# Side-chain changes in a nanobody against a beta/gamma crystallin protein

The nanobody covered a surface of strands, loops and a short helical turn on its target, a beta/gamma crystallin 'Greek key' domain-containing protein from Comamonadaceae. Glycines, prolines and histidines made up much of this patch. All structures were generated computationally, and all effects on binding were predicted from them rather than measured.

Target sequence: MHIQKINEGVCALHDPSGLHVGNFNWVNGQWKFKAVGYGPAGQVMPGHGPLTDRHNTCFAQLDEVTIRAQFFQD

Starting nanobody: QVQLQESGGGLVQPGGSLRLSCAASGFTFSGRAMSWVRQAPGEGREWVSDIINDGELKFYADSVKGRFTIARDNVKNTLYLLMDSLKSDDTAVYYCARLVAWYGPGDRKFKHWGQGTQVTVSS

Structure prediction before any mutation:
Amino acid sequence: MHIQKINEGVCALHDPSGLHVGNFNWVNGQWKFKAVGYGPAGQVMPGHGPLTDRHNTCFAQLDEVTIRAQFFQD
Amino acid sequence: QVQLQESGGGLVQPGGSLRLSCAASGFTFSGRAMSWVRQAPGEGREWVSDIINDGELKFYADSVKGRFTIARDNVKNTLYLLMDSLKSDDTAVYYCARLVAWYGPGDRKFKHWGQGTQVTVSS
Repeated sequence: MHIQKINEGVCALHDPSGLHVGNFNWVNGQWKFKAVGYGPAGQVMPGHGPLTDRHNTCFAQLDEVTIRAQFFQD
Repeated sequence: QVQLQESGGGLVQPGGSLRLSCAASGFTFSGRAMSWVRQAPGEGREWVSDIINDGELKFYADSVKGRFTIARDNVKNTLYLLMDSLKSDDTAVYYCARLVAWYGPGDRKFKHWGQGTQVTVSS
């Protein structure tokens, strides 16, 4: 699991295999997760993907231990 | 405690219309992506449509695109499927389900299924 800073208000989330599964956006004093999936032709599918059930989850800070426990613990 | 109850199925002529409803309770409906899935006699389950938690994005199987409309009412905790131009191939039990993950075509993970409602299109 890897969190990649894109800019001051956006971080990309990659799963343990390196797959891009969504982004964290800084809005209203919190990081809001936006799930992303990809279609057969590589087209972006907002609100889909492996973390569809986590769409719009908010965090005060991006702590990798907390996010790994909440998003990748099944 | 979680309950999903479909209704609105029935017998309809080809070319007819139906509106299916799915009443949800026991979970935060407005926070969850939802799907319709159908199962024809003697066949496996076939995904029909998805709607994300705020209703902004909707997705359809090619077999129903342009004929079916998914919708949700997050105040009433109800999912809908508006079915127009029905064909005999649409005959199936229709289920609503909570969509928890999507790994590409044919690889959706669902949680909490309804009991289903029968749709029969007379030939």

Residues were numbered sequentially along each chain, not by an antibody convention. Each step made one change to the current lead, the best nanobody up to that point.

## 1. Phe59His

Phe59His, in CDR2, was computed to be unfavorable. The phenylalanine had rested against target Met45 and His48, whereas the histidine variant could not be placed reliably. A smaller, more polar ring may have covered these residues less well.

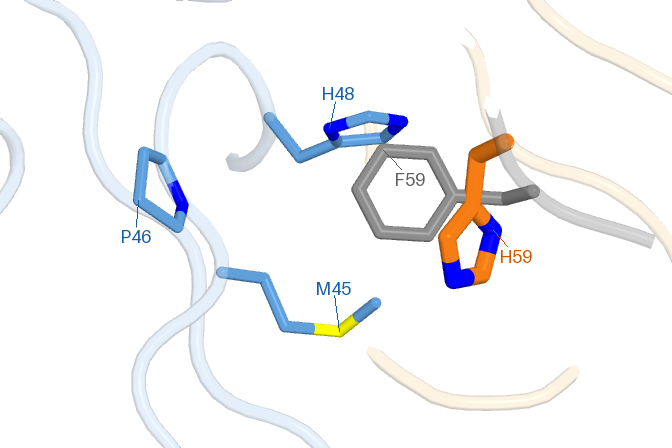
Phe59His beside target Met45, Pro46 and His48, with the old side chain in gray, the new one in orange and target residues in blue. The close-ups each come from a single predicted structure, whose polar contacts are dashed; only those that persist from model to model count as bonds in the text.

## 2. Leu99Gln

In CDR3, Leu99Gln came out behind in the prediction. Leucine had packed against target Thr52, and with glutamine the binding geometry became uncertain. A polar amide was probably a poor substitute for that nonpolar contact.

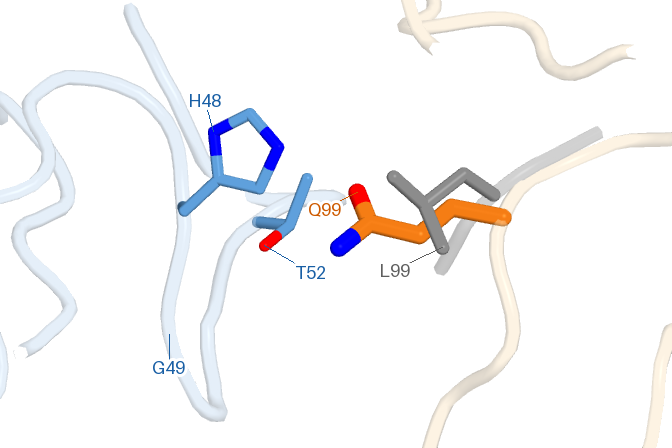
Leu99Gln overlaid on the earlier design's pose, near target His48, Gly49 and Thr52.

## 3. Tyr103Trp

The CDR3 change Tyr103Trp was predicted to destabilize the complex. Tyrosine had lain against target Pro50, a common pairing of aromatic and proline rings. No dependable arrangement emerged with tryptophan, whose larger ring may have fitted poorly.

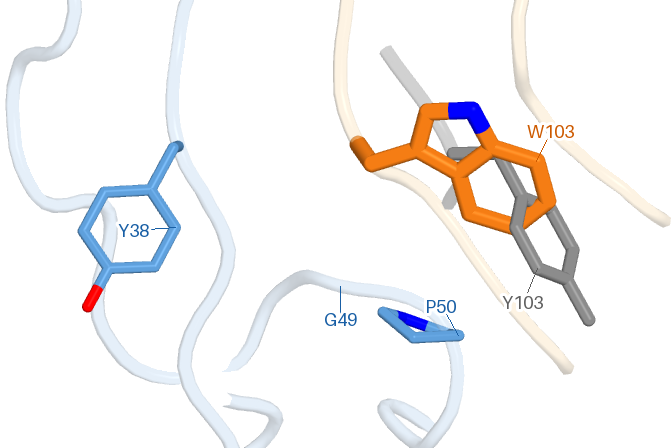
Tyr103Trp with target Tyr38, Gly49 and Pro50.

## 4. Phe59Tyr

Phe59Tyr, in CDR2, was computed to be highly favorable and gave a new lead. Tyrosine preserved the packing against target Met45 and His48 and added a hydrogen bond to the backbone of target Pro46. Binder Trp102 also gained contact with target Gly39. The added hydroxyl plausibly anchored a ring that already suited the site.

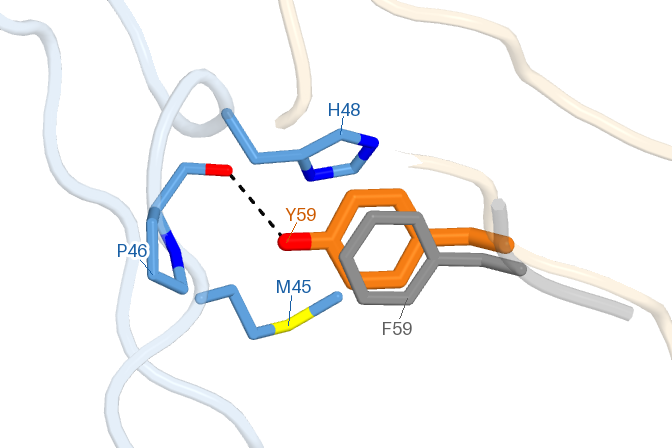
Phe59Tyr among target Met45, Pro46 and His48.

## 5. Phe110Tyr

The prediction for Phe110Tyr, in CDR3, was neutral, and the change was not kept. Neither ring made sustained contact with the target, so the hydroxyl apparently had no partner there.

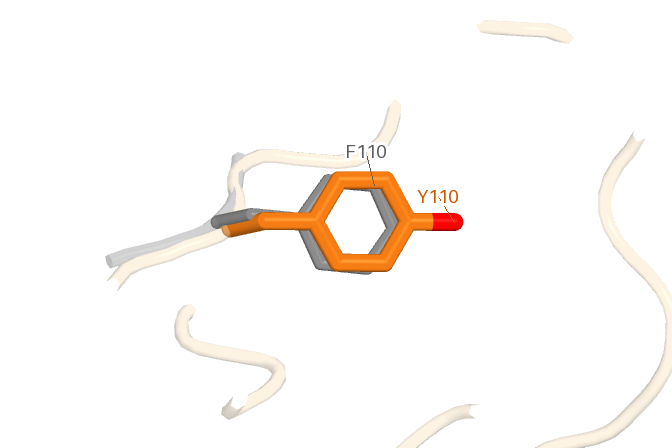
Phe110Tyr, with no target residue near enough to draw.

## 6. Arg98Tyr

Arg98Tyr, in CDR3, was predicted to be strongly deleterious. Arginine had formed a salt bridge with Asp53 in the target's helical turn. The variant had no well-defined placement, probably because an uncharged ring could not replace that pairing.

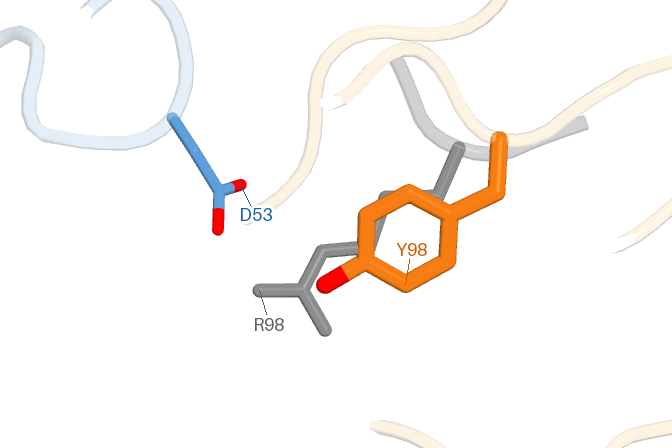
Arg98Tyr and target Asp53.

## 7. Leu99Tyr

With Leu99Tyr in CDR3, the nanobody came out far behind the current lead in the prediction. Leucine's contact with target Thr52 gave way to an uncertain complex, suggesting that a bulky, rigid ring was hard to accommodate.

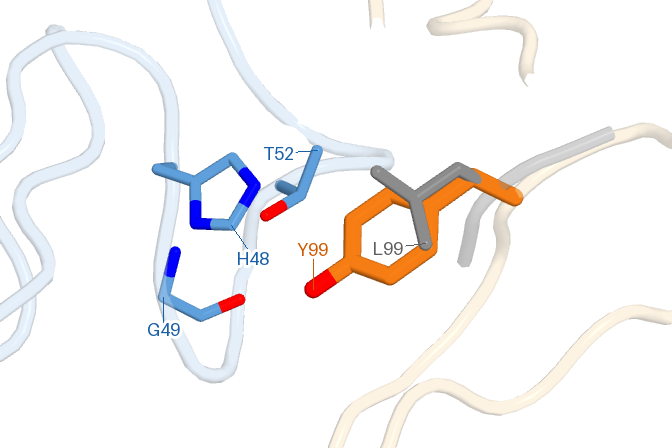
Leu99Tyr superimposed on the earlier design's pose, with target His48, Gly49 and Thr52.

## 8. Tyr59Thr

Tyr59Thr, in CDR2, was predicted to destabilize the complex severely. Tyrosine had covered target Met45 and His48 while bonding to the Pro46 backbone. Threonine also carries a hydroxyl but was probably too short for either role, and the variant could not be positioned with confidence.

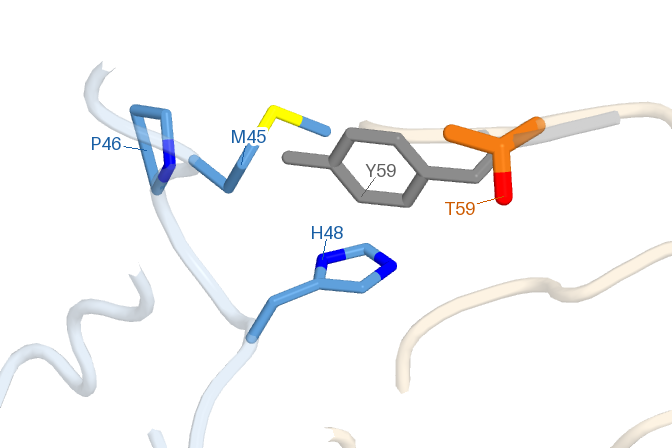
Tyr59Thr near target Met45, Pro46 and His48.

## 9. Ala101Met

The CDR3 change Ala101Met was computed to be very unfavorable. Both side chains touched target Pro50, and binder Asp50 gained packing against target His48. However, binder Arg32 and Val100 lost their hydrogen bonds to the backbone of target Asp53, and binder Asn53 lost its bond to target Asn56. The longer side chain may have pushed the surfaces out of register.

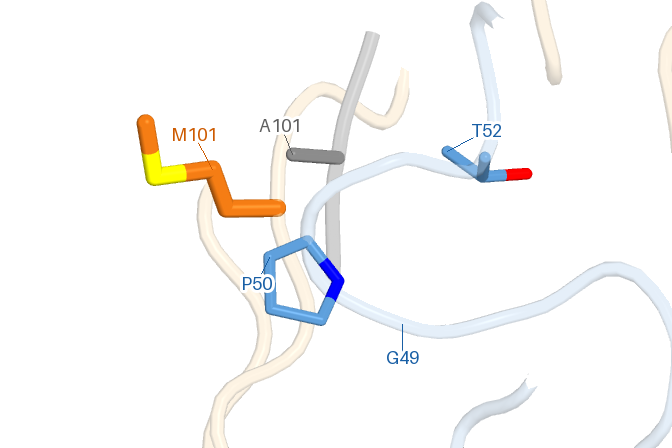
Ala101Met with target Gly49, Pro50 and Thr52.

## 10. Ile52Ser

Ile52Ser, in CDR2, came out ahead in the prediction and joined Tyr59 in the current lead. Isoleucine had packed against target Gly47 and His55, while serine only grazed His55. Reduced contact did not itself explain the gain, although a small polar residue may have sat more comfortably beside these loop residues.

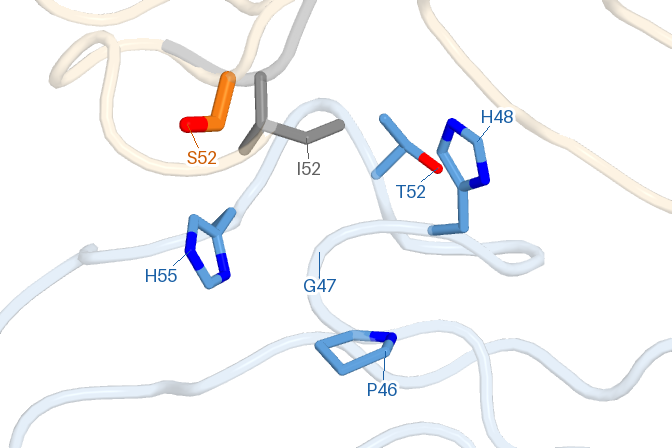
Ile52Ser among target Pro46, Gly47, His48, Thr52 and His55.

## 11. Leu99His

A strongly deleterious effect was predicted for Leu99His in CDR3. Leucine had leaned on target Thr52, but the histidine variant yielded no trustworthy binding geometry. Together with the glutamine and tyrosine results, this suggested a preference for an aliphatic side chain.

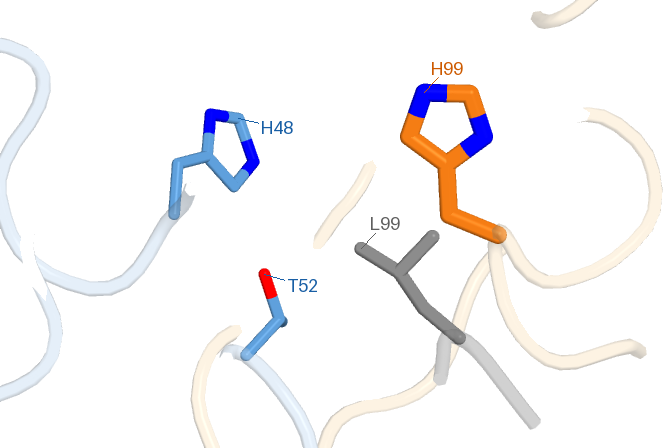
Leu99His laid over the earlier design's pose, beside target His48 and Thr52.

## 12. Gly106Asp

Gly106Asp, in CDR3, was predicted to stabilize the complex and was carried forward with Ser52 and Tyr59. Neither residue engaged the target consistently, so the contacts offered no explanation. Replacing a flexible glycine might have restrained the loop.

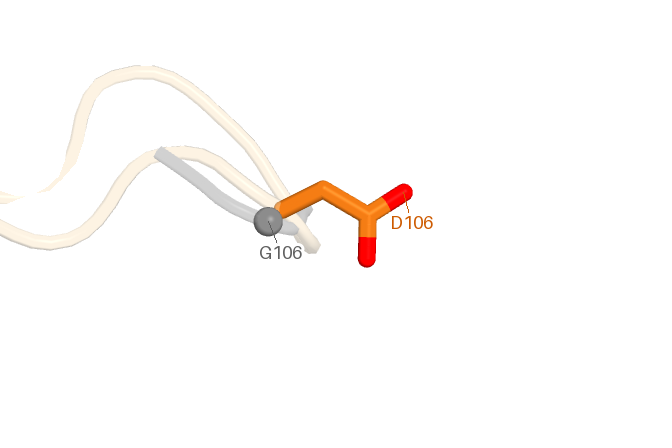
Gly106Asp, with no target residue within drawing range.

## 13. Tyr103Val

In CDR3, Tyr103Val was computed to be highly unfavorable. Valine still met target Pro50, but neighboring binder Trp102 lost its packing against target Gly49 and gained a hydrogen bond from its backbone to target Thr52. A small branched residue perhaps supported the loop less well than the tyrosine ring.

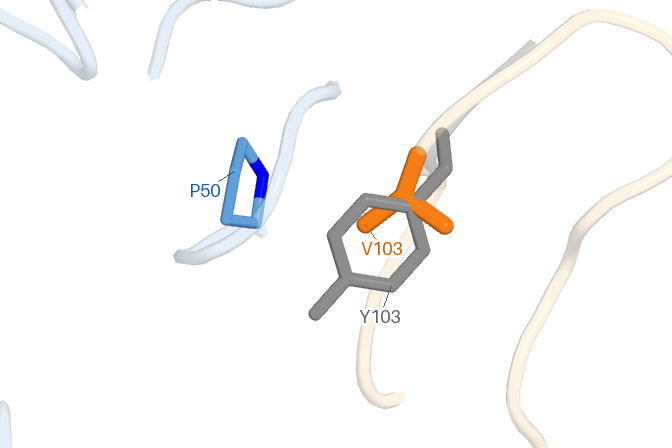
Tyr103Val next to target Pro50.

## 14. Asp54Gln

Asp54Gln, in CDR2, came out about level in the prediction and was not adopted. Aspartate had hydrogen-bonded to target Asn56, which glutamine merely brushed. Meanwhile, binder Asn53 gained packing against that residue, and binder Glu56 formed hydrogen bonds to target His55 and Asn56, possibly offsetting the loss.

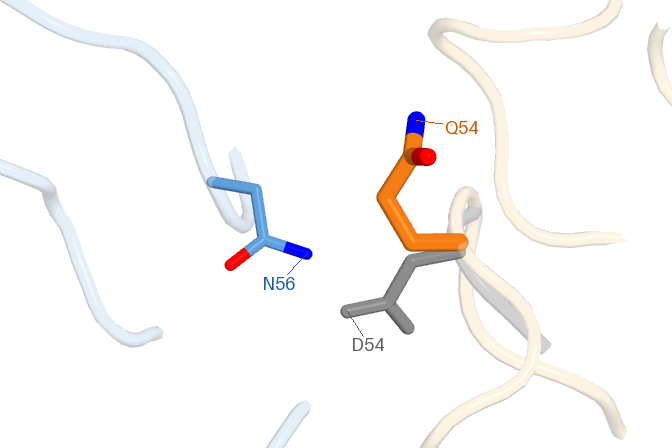
Asp54Gln and target Asn56.

## 15. Ala101Asn

The CDR3 change Ala101Asn was predicted to be deleterious. Asparagine kept alanine's contact with target Pro50 and added a hydrogen bond to its backbone, but binder Trp102 no longer packed against target Gly39. The new bond apparently did not repay the cost of a larger side chain.

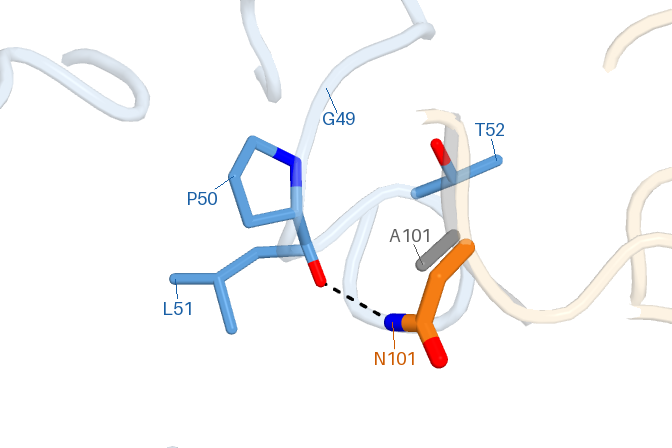
Ala101Asn beside target Gly49, Pro50, Leu51 and Thr52.

## 16. Ala101His

At the same CDR3 position, Ala101His came out far behind in the prediction. Histidine, like alanine, lay against target Pro50, and binder Asp50 gained packing against target His48. These contacts did not account for the drop, though crowding would fit all the replacements tried here.

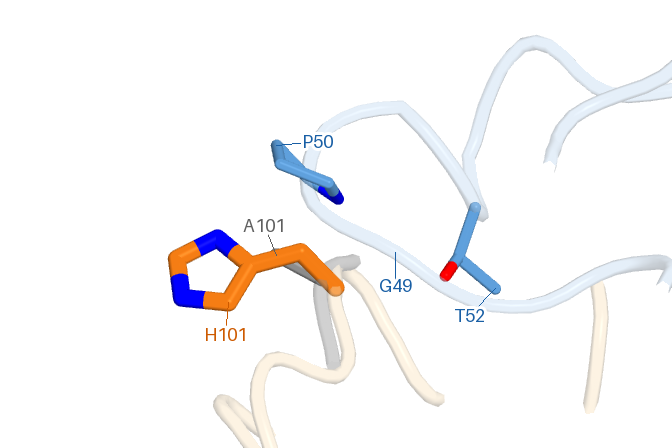
Ala101His near target Gly49, Pro50 and Thr52.

## 17. Arg32Lys

Arg32Lys, in CDR1, was predicted to be neutral, leaving the current lead in place. Arginine had made a salt bridge to target Asp53 and a hydrogen bond to its backbone. Lysine made neither and, like arginine, sat near the positive charge of target Arg54. The lost contacts may therefore have contributed little overall.

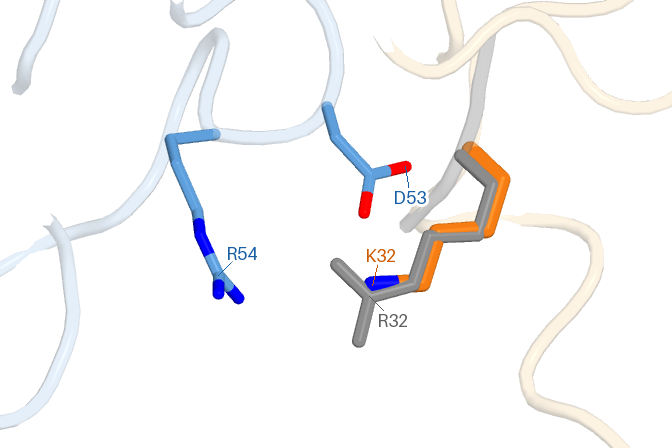
Arg32Lys with target Asp53 and Arg54.

## The resulting nanobody

The best design combined Ile52Ser, Phe59Tyr and Gly106Asp. It came out far ahead of the starting nanobody in the prediction, and its interface was modelled with confidence.

Final sequence: QVQLQESGGGLVQPGGSLRLSCAASGFTFSGRAMSWVRQAPGEGREWVSDISNDGELKYYADSVKGRFTIARDNVKNTLYLLMDSLKSDDTAVYYCARLVAWYGPDDRKFKHWGQGTQVTVSS

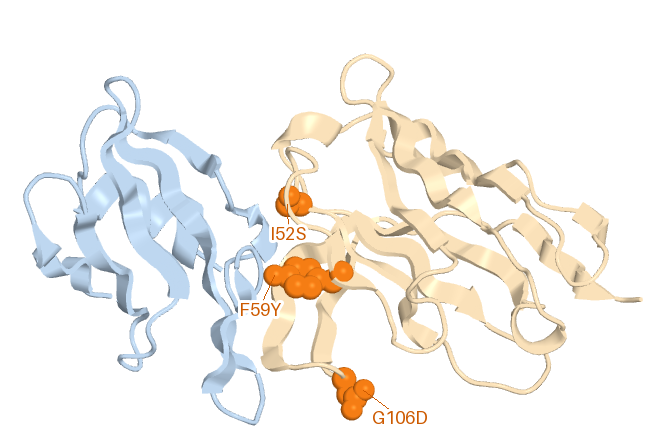
The whole final complex, with the target in pale blue, the nanobody in pale orange and the side chains that differ from the start as orange spheres.

## What the predictions favored

CDR3 carried much of the modelled interface. Binder Trp102 spread across target Gly37, Tyr38, Gly39, Met45, His48 and Gly49, while the backbones of binder Val100 and Trp102 bonded to those of target Asp53 and Gly49, respectively. Neither binder residue was varied. Around them, the predictions favored a positively charged arginine at binder position 98 for target Asp53, an aliphatic leucine at 99 for target Thr52, and a small alanine at 101 and a tyrosine ring at 103 for target Pro50.

In CDR2, they favored tyrosine at 59, which combined aromatic packing with a hydrogen bond to the target backbone, and a small serine over isoleucine at 52. In CDR3, aspartate was preferred to glycine at 106 without lasting target contact. Binder positions 32, 54 and 110 tolerated the conservative changes tried.

The predictions argued against enlarging binder residue 101, putting polar or aromatic residues at 99, trading the charge at 98 for a ring, shrinking residue 59, or moving to a larger or smaller side chain at 103. An added hydrogen bond was predicted to help where the surrounding packing was preserved, but not where some of it was lost.